Substitutions in a nanobody against glycine cleavage system H protein

The target, glycine cleavage system H protein from Actinomycetes: MIPEELRYTDEHAWVATKTDVLVRVGVTEYAQQQYGEVAAVRLPEVGDRVEVGAAVGEVDADDTADLYAPVSGEVVAVNDAVAEQADLLNSDPYGEGWLYEVEVDDPDALEALLDADAYQSITAA

The starting nanobody: QVQLQESGGGLVQPGGSLRLSCAASGRTENIASMSWFRQAPGKEREFVATAFWSSGSTFYADSVQGRFTVSRDNAKNTVYLQMNSLKPEDTAVYYCAILIIVSRTTVEHYWGQGTQVTVSS

Co-folded model of the target and the binder:
């Protein structure tokens, strides 16, 4: 499932616009399937700066995988529920399995993200 | 719970300057940022500038880079926009916005009512 209203990266992050400058970030269902059952998630902290393409967290599943930031900005919220119970990411990656929220440095950077059709193309190969 | 009051708008000739202010009152204990947006007639609202509250870092839309300066006064919970070298395309209603961190999981976003800037000969 690839929600039409979200934007995506080729590193399998999804991005939901909450306001003009605020985005919510998670991992796609495809990524969760590639990881296998996620046992733990390490998230950034509120106040951290993140840079697009840099590793900002990890998931522990069959192996450890890095989480890469889809945009540059400041982390303004984190999902404590998924840090306490990683099963939310396994069962509901687009909903309760969200990971963190970022205030973006430049909202125009969102235009560079993949739409659902483009993301489907990279996962269908 | 948060009120924003913009001021400083008006009519100015091309090449002129204006300084906008926006003061925040109410529940303002943990400001993440204050920002400026603008909306011209018939256009979508667009980002102008942001001042991040803790670091003091500033970011600008390309269309205003080098002409506008955003600054903050943390003691007064106030953000300013100094607009220099104004052009007719800067004509818009300018809105102040604030992002408040309420908890580790929750942020709130508030908007002002806007102030008109008109650049016309």
């Amino acid at each position: 499932m690839i929600p039409e209203e979200l934007r995506y990266t080729d590193e399998h992050a999804w991005v939901a616009t909450k306001t003009d400058v605020l985005v919510r970030v998670g991992v796609t269902e495809y990524a969760q399937q590639q990881y296998g059952e996620v046992a733990a998630v390490r998230l950034p902290e509120v106040g951290d700066r993140v840079e697009v393409g840099a590793a900002v967290g990890e998931v522990d599943a069959d192996d450890t995988a890095d989480l890469y930031a889809p945009v540059s900005g400041e982390v303004v919220a984190v999902n404590d529920a998924v840090a306490e119970q990683a099963d939310l990411l396994n069962s509901d990656p687009y909903g309760e399995g969200w990971l963190y929220e970022v205030e973006v440095d430049d909202p125009d950077a969102l235009e560079a993200l993949l739409d659902a059709d483009a993301y489907q193309s990279i996962t269908a190969a | 719970q948060v009120q924003l009051q913009e001021s400083g708008g008006g009519l100015v000739q091309p090449g002129g300057s204006l300084r906008l202010s926006c003061a925040a009152s109410g529940r303002t204990e943990n400001i993440a940022s204050m920002s400026w947006f603008r909306q011209a007639p018939g256009k979508e609202r667009e980002f102008v500038a942001t001042a991040f509250w803790s670091s003091g870092s500033t970011f600008y839309a390309d269309s205003v880079q080098g002409r506008f300066t955003v600054s903050r006064d943390n003691a007064k919970n106030t953000v300013y926009l100094q607009m220099n070298s104004l052009k007719p395309e800067d004509t818009a209603v300018y809105y102040c916005a604030i992002l408040i961190i309420v908890s580790r999981t929750t942020v709130e976003h508030y908007w002002g009512q806007g102030t008109q800037v008109t650049v016309s000969s």

The site spans strands, loops and helices of the target. It mixes acidic residues (D20, E45, E74, D80, E103, D105, D106) with nonpolar ones (V21, L22, V46, V76, P107). Numbering is sequential along each chain rather than by an antibody scheme.

All structures and outcomes here are computed, and nothing is measured in a lab. Each mutant is made from and compared with the template, the best design so far, which is initially the starting nanobody.

How does the mutant with F59L in CDR2 and L99I and I101N in CDR3 compare with the template in affinity?

Result: It is predicted to fall far short. In the template, F59 rests on target D105, L99 on target L22, V76 and E103, and I101 on target V76. The mutant has no reliable pose, and the loss cannot be assigned to any one substitution.

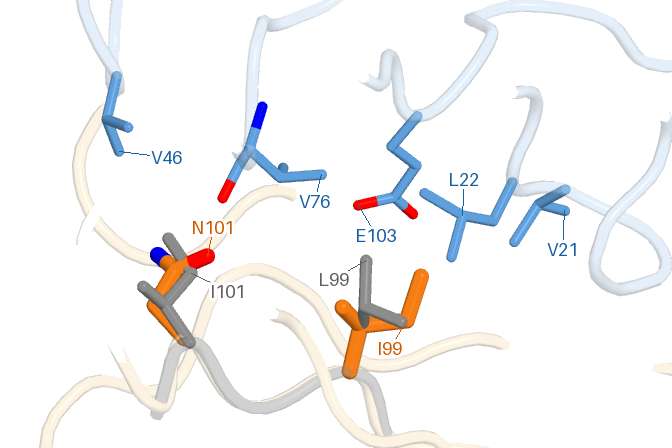
L99I and I101N overlaid on the template's pose near target L22, V76 and E103, with old side chains gray, new ones orange and target residues blue. Here and below, any dashes link polar atoms that lie close in one sampled model; the text follows the consensus of the predictions, so the two can differ.

Which direction does binding move with A32N in CDR1?

Result: Sharply downward, in the prediction. A32 only grazes target V76 and E103. The larger, polar asparagine may fit poorly among its present neighbours, but the mutant cannot be placed confidently enough to tell.

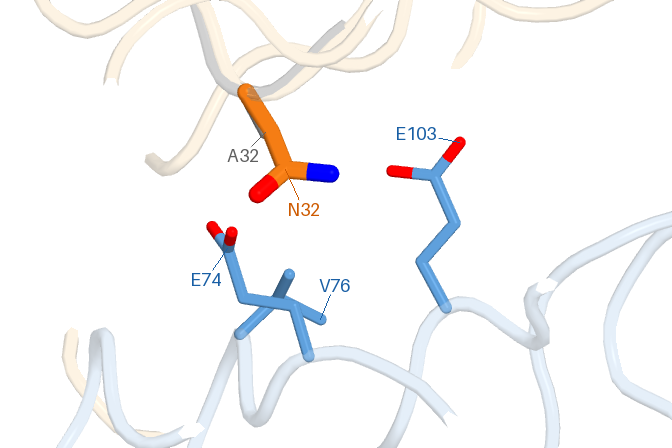
A32N overlaid on the template's pose, beside target E74, V76 and E103.

Is L99T in CDR3 expected to increase affinity?

Result: Yes, an increase is expected. Leucine lies against target L22, V76 and E103, whereas threonine hydrogen-bonds to E103. A small hydroxyl group plausibly suits that carboxylate better than hydrocarbon does. Binder F47 also gains contact with target D106, while binder H109 loses its hydrogen bond to target T19. L99T joins the template.

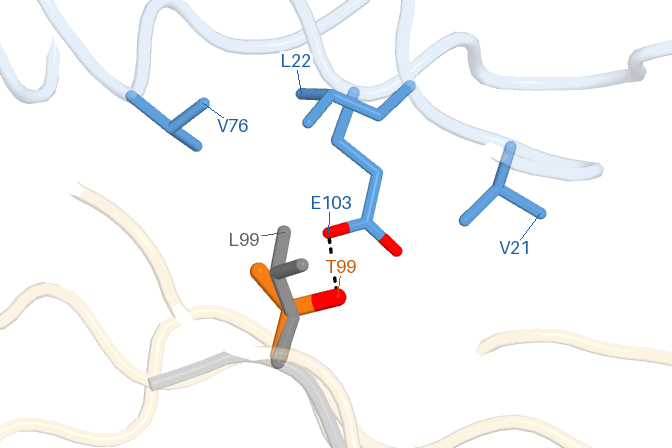
L99T beside target L22, V76 and E103.

Does F52Y in CDR2 improve on the template's binding?

Result: No, predicted binding declines steeply. F52 lies against target E74 and E103. Tyrosine adds only a hydroxyl, yet no dependable pose emerges, so contacts cannot explain the drop.

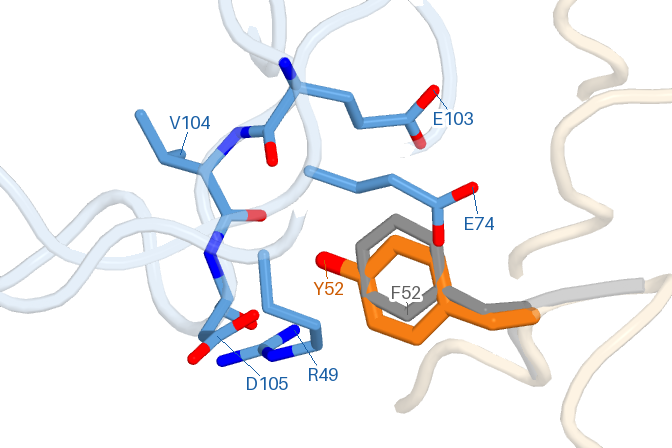
F52Y overlaid on the template's pose, near target E74, E103 and D105.

With T99 in place, does the A32N mutant hold the target as well as the template does?

Result: No, it is predicted to hold far less well. Alanine again makes only marginal contact with target V76 and E103, and asparagine again leaves the pose uncertain.

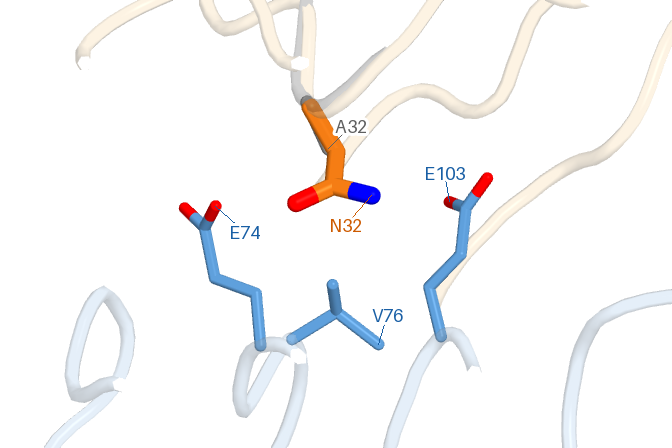
A32N superimposed on the template's pose, near target E74, V76 and E103.

How does a mutant combining A32N, F52Y and the CDR3 substitution H109L compare with the template?

Result: It outperforms the template in predicted affinity. N32 hydrogen-bonds to target E103, which alanine hardly reached. Y52 keeps the ring's contacts, extends them to target D105, and hydrogen-bonds to D105 and the E103 backbone. L109 touches target T19 as histidine did, and binder T99 now also packs against target E103.

A32N and F52Y each do badly alone on this same template, so their effects depend on context. They may support each other or rely on H109L, which is not tested alone. All three are carried forward.

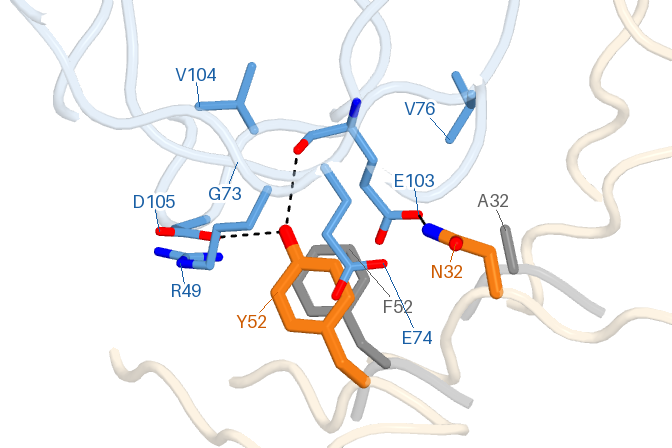
F52Y and A32N with target E74, V76, E103 and D105.

Which way does binding move with V107I in CDR3?

Result: Far downward, as modelled. Isoleucine meets target L22 and V76 just as valine does, but binder I101 loses its packing against target V46 and V76. The extra carbon may crowd the loop and displace I101.

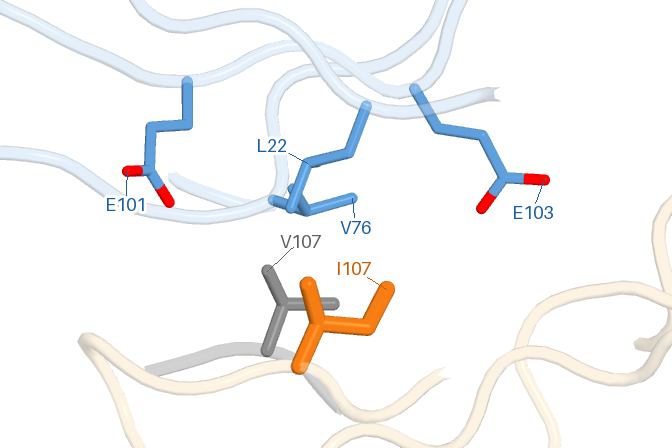
V107I next to target L22 and V76.

Is S35Y in CDR1 expected to raise affinity?

Result: No, a decrease is expected. Serine scarcely reaches target E103, while tyrosine contacts target V21, E103 and P107 and hydrogen-bonds to E103 and the target's V104 backbone. Other contacts form too, but binder Y52 loses packing with target E103, and binder I101 with target V46. The bulky ring may win its contacts at the cost of more useful ones.

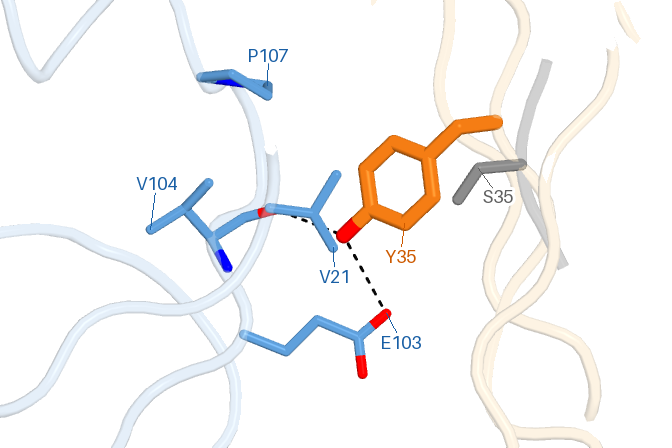
S35Y among target V21, E103, V104 and P107.

Does R104S in CDR3 give better binding than the template?

Result: No, computed binding declines greatly. Arginine forms salt bridges with target E45 and D80. Serine retains the backbone hydrogen bond to target V78 and hydrogen-bonds to D80, but a short, neutral side chain apparently cannot replace the charge pairing.

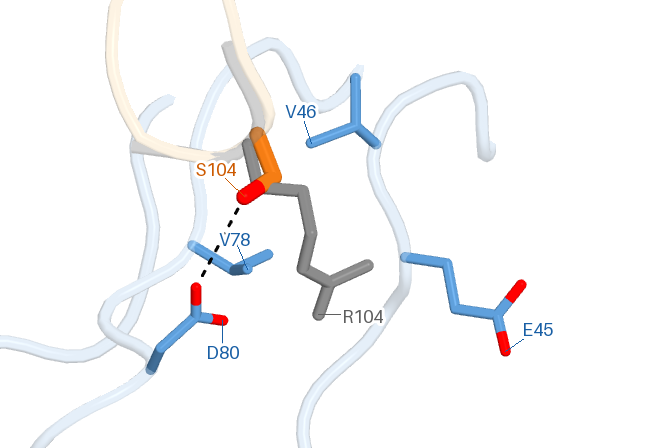
R104S with target E45, V78 and D80.

Does the nanobody hold on as well with Y52H in CDR2?

Result: No, its predicted hold is much weaker. Histidine touches and hydrogen-bonds to target E74 but gives up tyrosine's packing and hydrogen bonds at target E103 and D105, probably because it is too short. Binder F47 also loses contact with target D106.

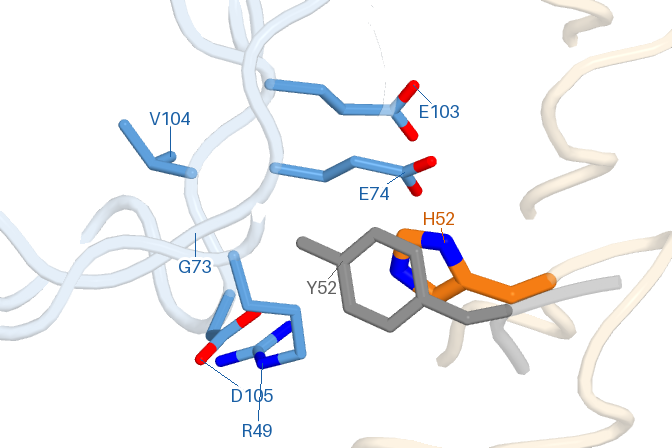
Y52H near target E74, E103 and D105.

How does the mutant with Y52F and F59R in CDR2 and L109F in CDR3 measure up to the template?

Result: Its predicted affinity is far lower. In the template, Y52 hydrogen-bonds to target D105 and the E103 backbone, F59 leans on D105, and L109 on target T19. Losing the tyrosine hydroxyl may contribute, but the pose is unreliable and the substitutions cannot be separated.

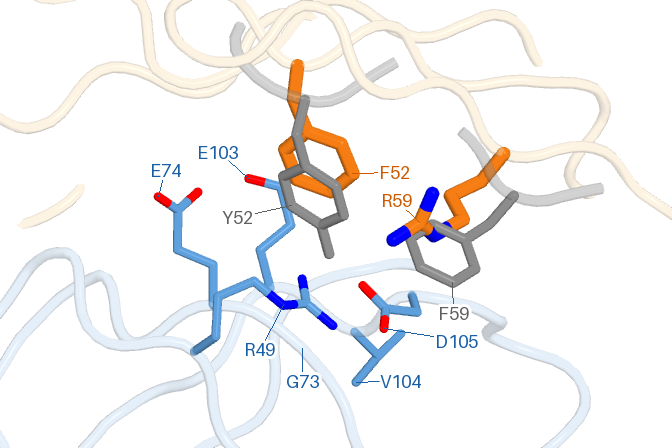
Y52F and F59R near target E74, E103 and D105.

In which direction does S33N in CDR1 shift binding?

Result: Steeply downward, by prediction. Serine hydrogen-bonds to target E103. Asparagine can also donate hydrogen bonds but may be too large here, although there is no trustworthy pose to confirm this.

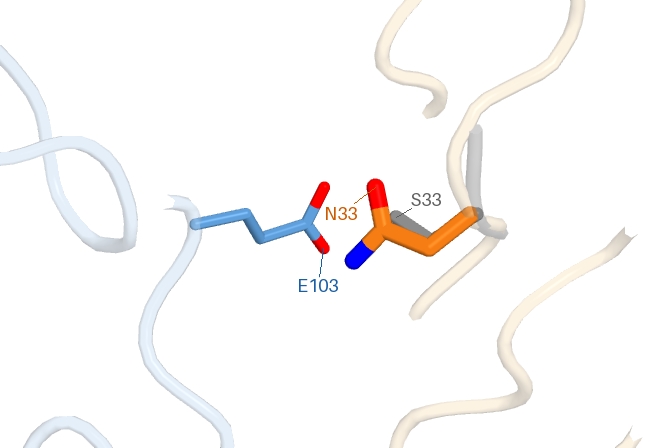
S33N overlaid on the template's pose beside target E103.

Are S55R in CDR2 and T99R and L109I in CDR3 together expected to increase affinity?

Result: No, a large decrease is expected. In the template, S55 skims target E74, T99 touches and hydrogen-bonds to target E103, and L109 meets target T19. The mutant's placement is uncertain, and no single substitution can be blamed. Adding positive charge near acidic residues evidently guarantees nothing.

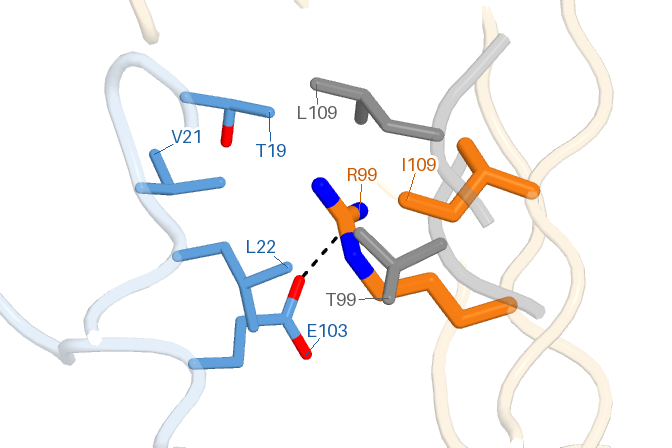
T99R and L109I with target T19, V21, L22 and E103.

Does V107A in CDR3 improve binding over the template?

Result: Yes, predicted binding improves. Alanine keeps valine's contact with target V76 but loses target L22, and binder T99 loses its hydrogen bond to target E103. These losses do not explain the gain, though relief of crowding would fit both this result and that of V107I. V107A enters the template.

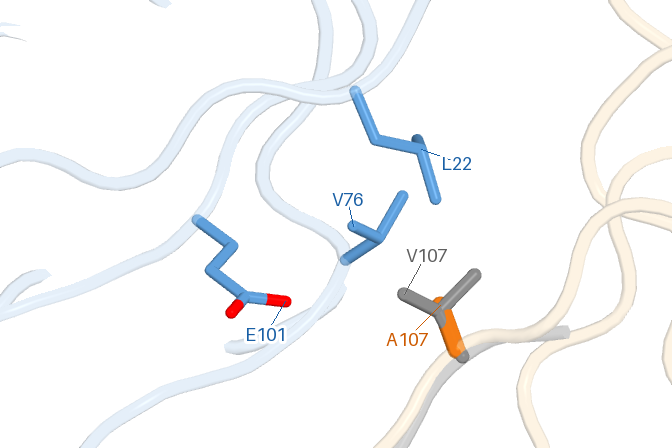
V107A next to target L22 and V76.

Does the Y52P mutant in CDR2 still hold the target as well?

Result: No, its modelled hold is far weaker. Proline makes no lasting contact with the target, so tyrosine's interactions with target E74, E103 and D105 disappear. Its rigid ring may also distort the binder's backbone.

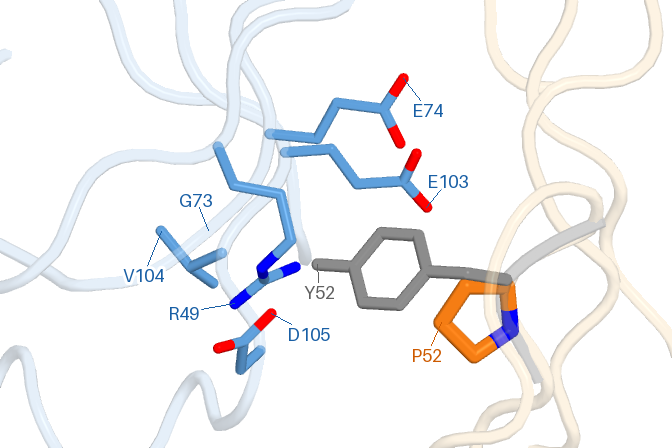
Y52P near target E74, E103 and D105.

How does S35N in CDR1 compare with the template?

Result: It matches the template closely in predicted affinity. Asparagine, like serine, only brushes target E103. Binder T99 regains its hydrogen bond to E103 with no evident benefit, and the template keeps S35.

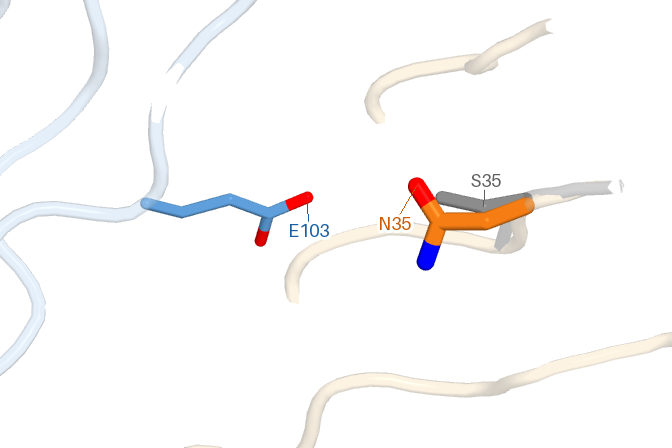
S35N beside target E103.

Is S33F in CDR1 expected to strengthen binding?

Result: No, much weaker binding is expected. Phenylalanine replaces serine's hydrogen bond to target E103 with nonpolar contact, probably a poor trade beside a carboxylate. Binder Y52 also loses its packing against target D105.

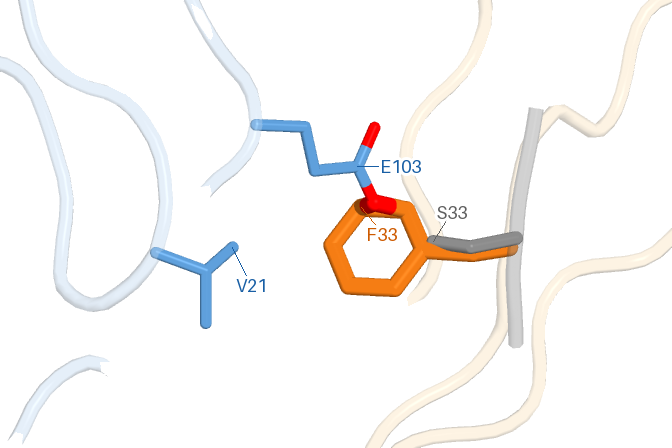
S33F with target V21 and E103.

Which way does binding go with I101Y in CDR3?

Result: Sharply downward, as computed. Tyrosine retains isoleucine's contacts with target V46 and V76 and adds a hydrogen bond to target E74. The contacts leave the loss unexplained, though a compact aliphatic side chain may fit these valines better.

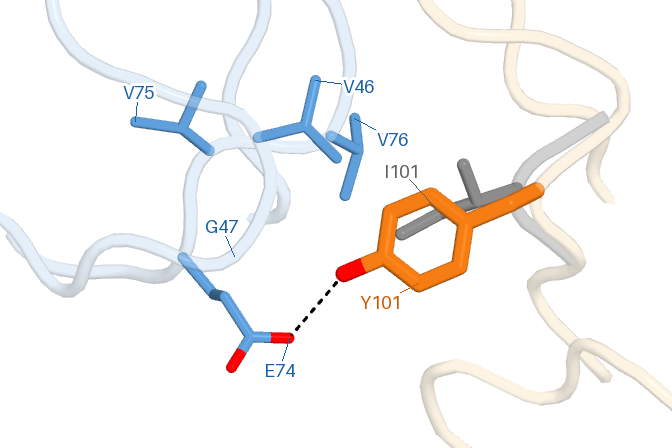
I101Y near target V46, E74 and V76.

The best design carries A32N, F52Y, L99T, V107A and H109L. It is predicted to bind far better than the starting nanobody, with a confidently modelled interface.

Its sequence: QVQLQESGGGLVQPGGSLRLSCAASGRTENINSMSWFRQAPGKEREFVATAYWSSGSTFYADSVQGRFTVSRDNAKNTVYLQMNSLKPEDTAVYYCAITIIVSRTTAELYWGQGTQVTVSS

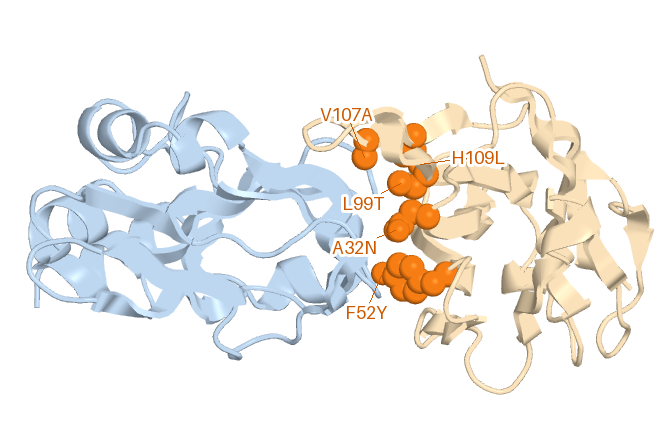
The final complex, with the target pale blue, the binder pale orange and side chains that differ from the start as orange spheres.

The predictions favor small, neutral, polar side chains around target E103, supplied by binder N32, S33 and T99, with binder Y52 spanning target E74, E103 and D105. N32 and Y52 are favored as part of a set with L109, since either introduced alone does badly.

In CDR3, they favor arginine at 104 to pair with target E45 and D80, isoleucine at 101 against target V46 and V76, and a small alanine at 107. Binder F37, R45 and W111 around target D20, and F47 against target D106 and P107, add framework contacts whose importance is untested.

The predictions disfavor enlarging binder positions 33 and 107, placing tyrosine at 35 or 101, replacing Y52 with histidine or proline, and removing the charge at 104. Overall, they reward side chains that fit their neighbours more consistently than side chains that simply add contacts.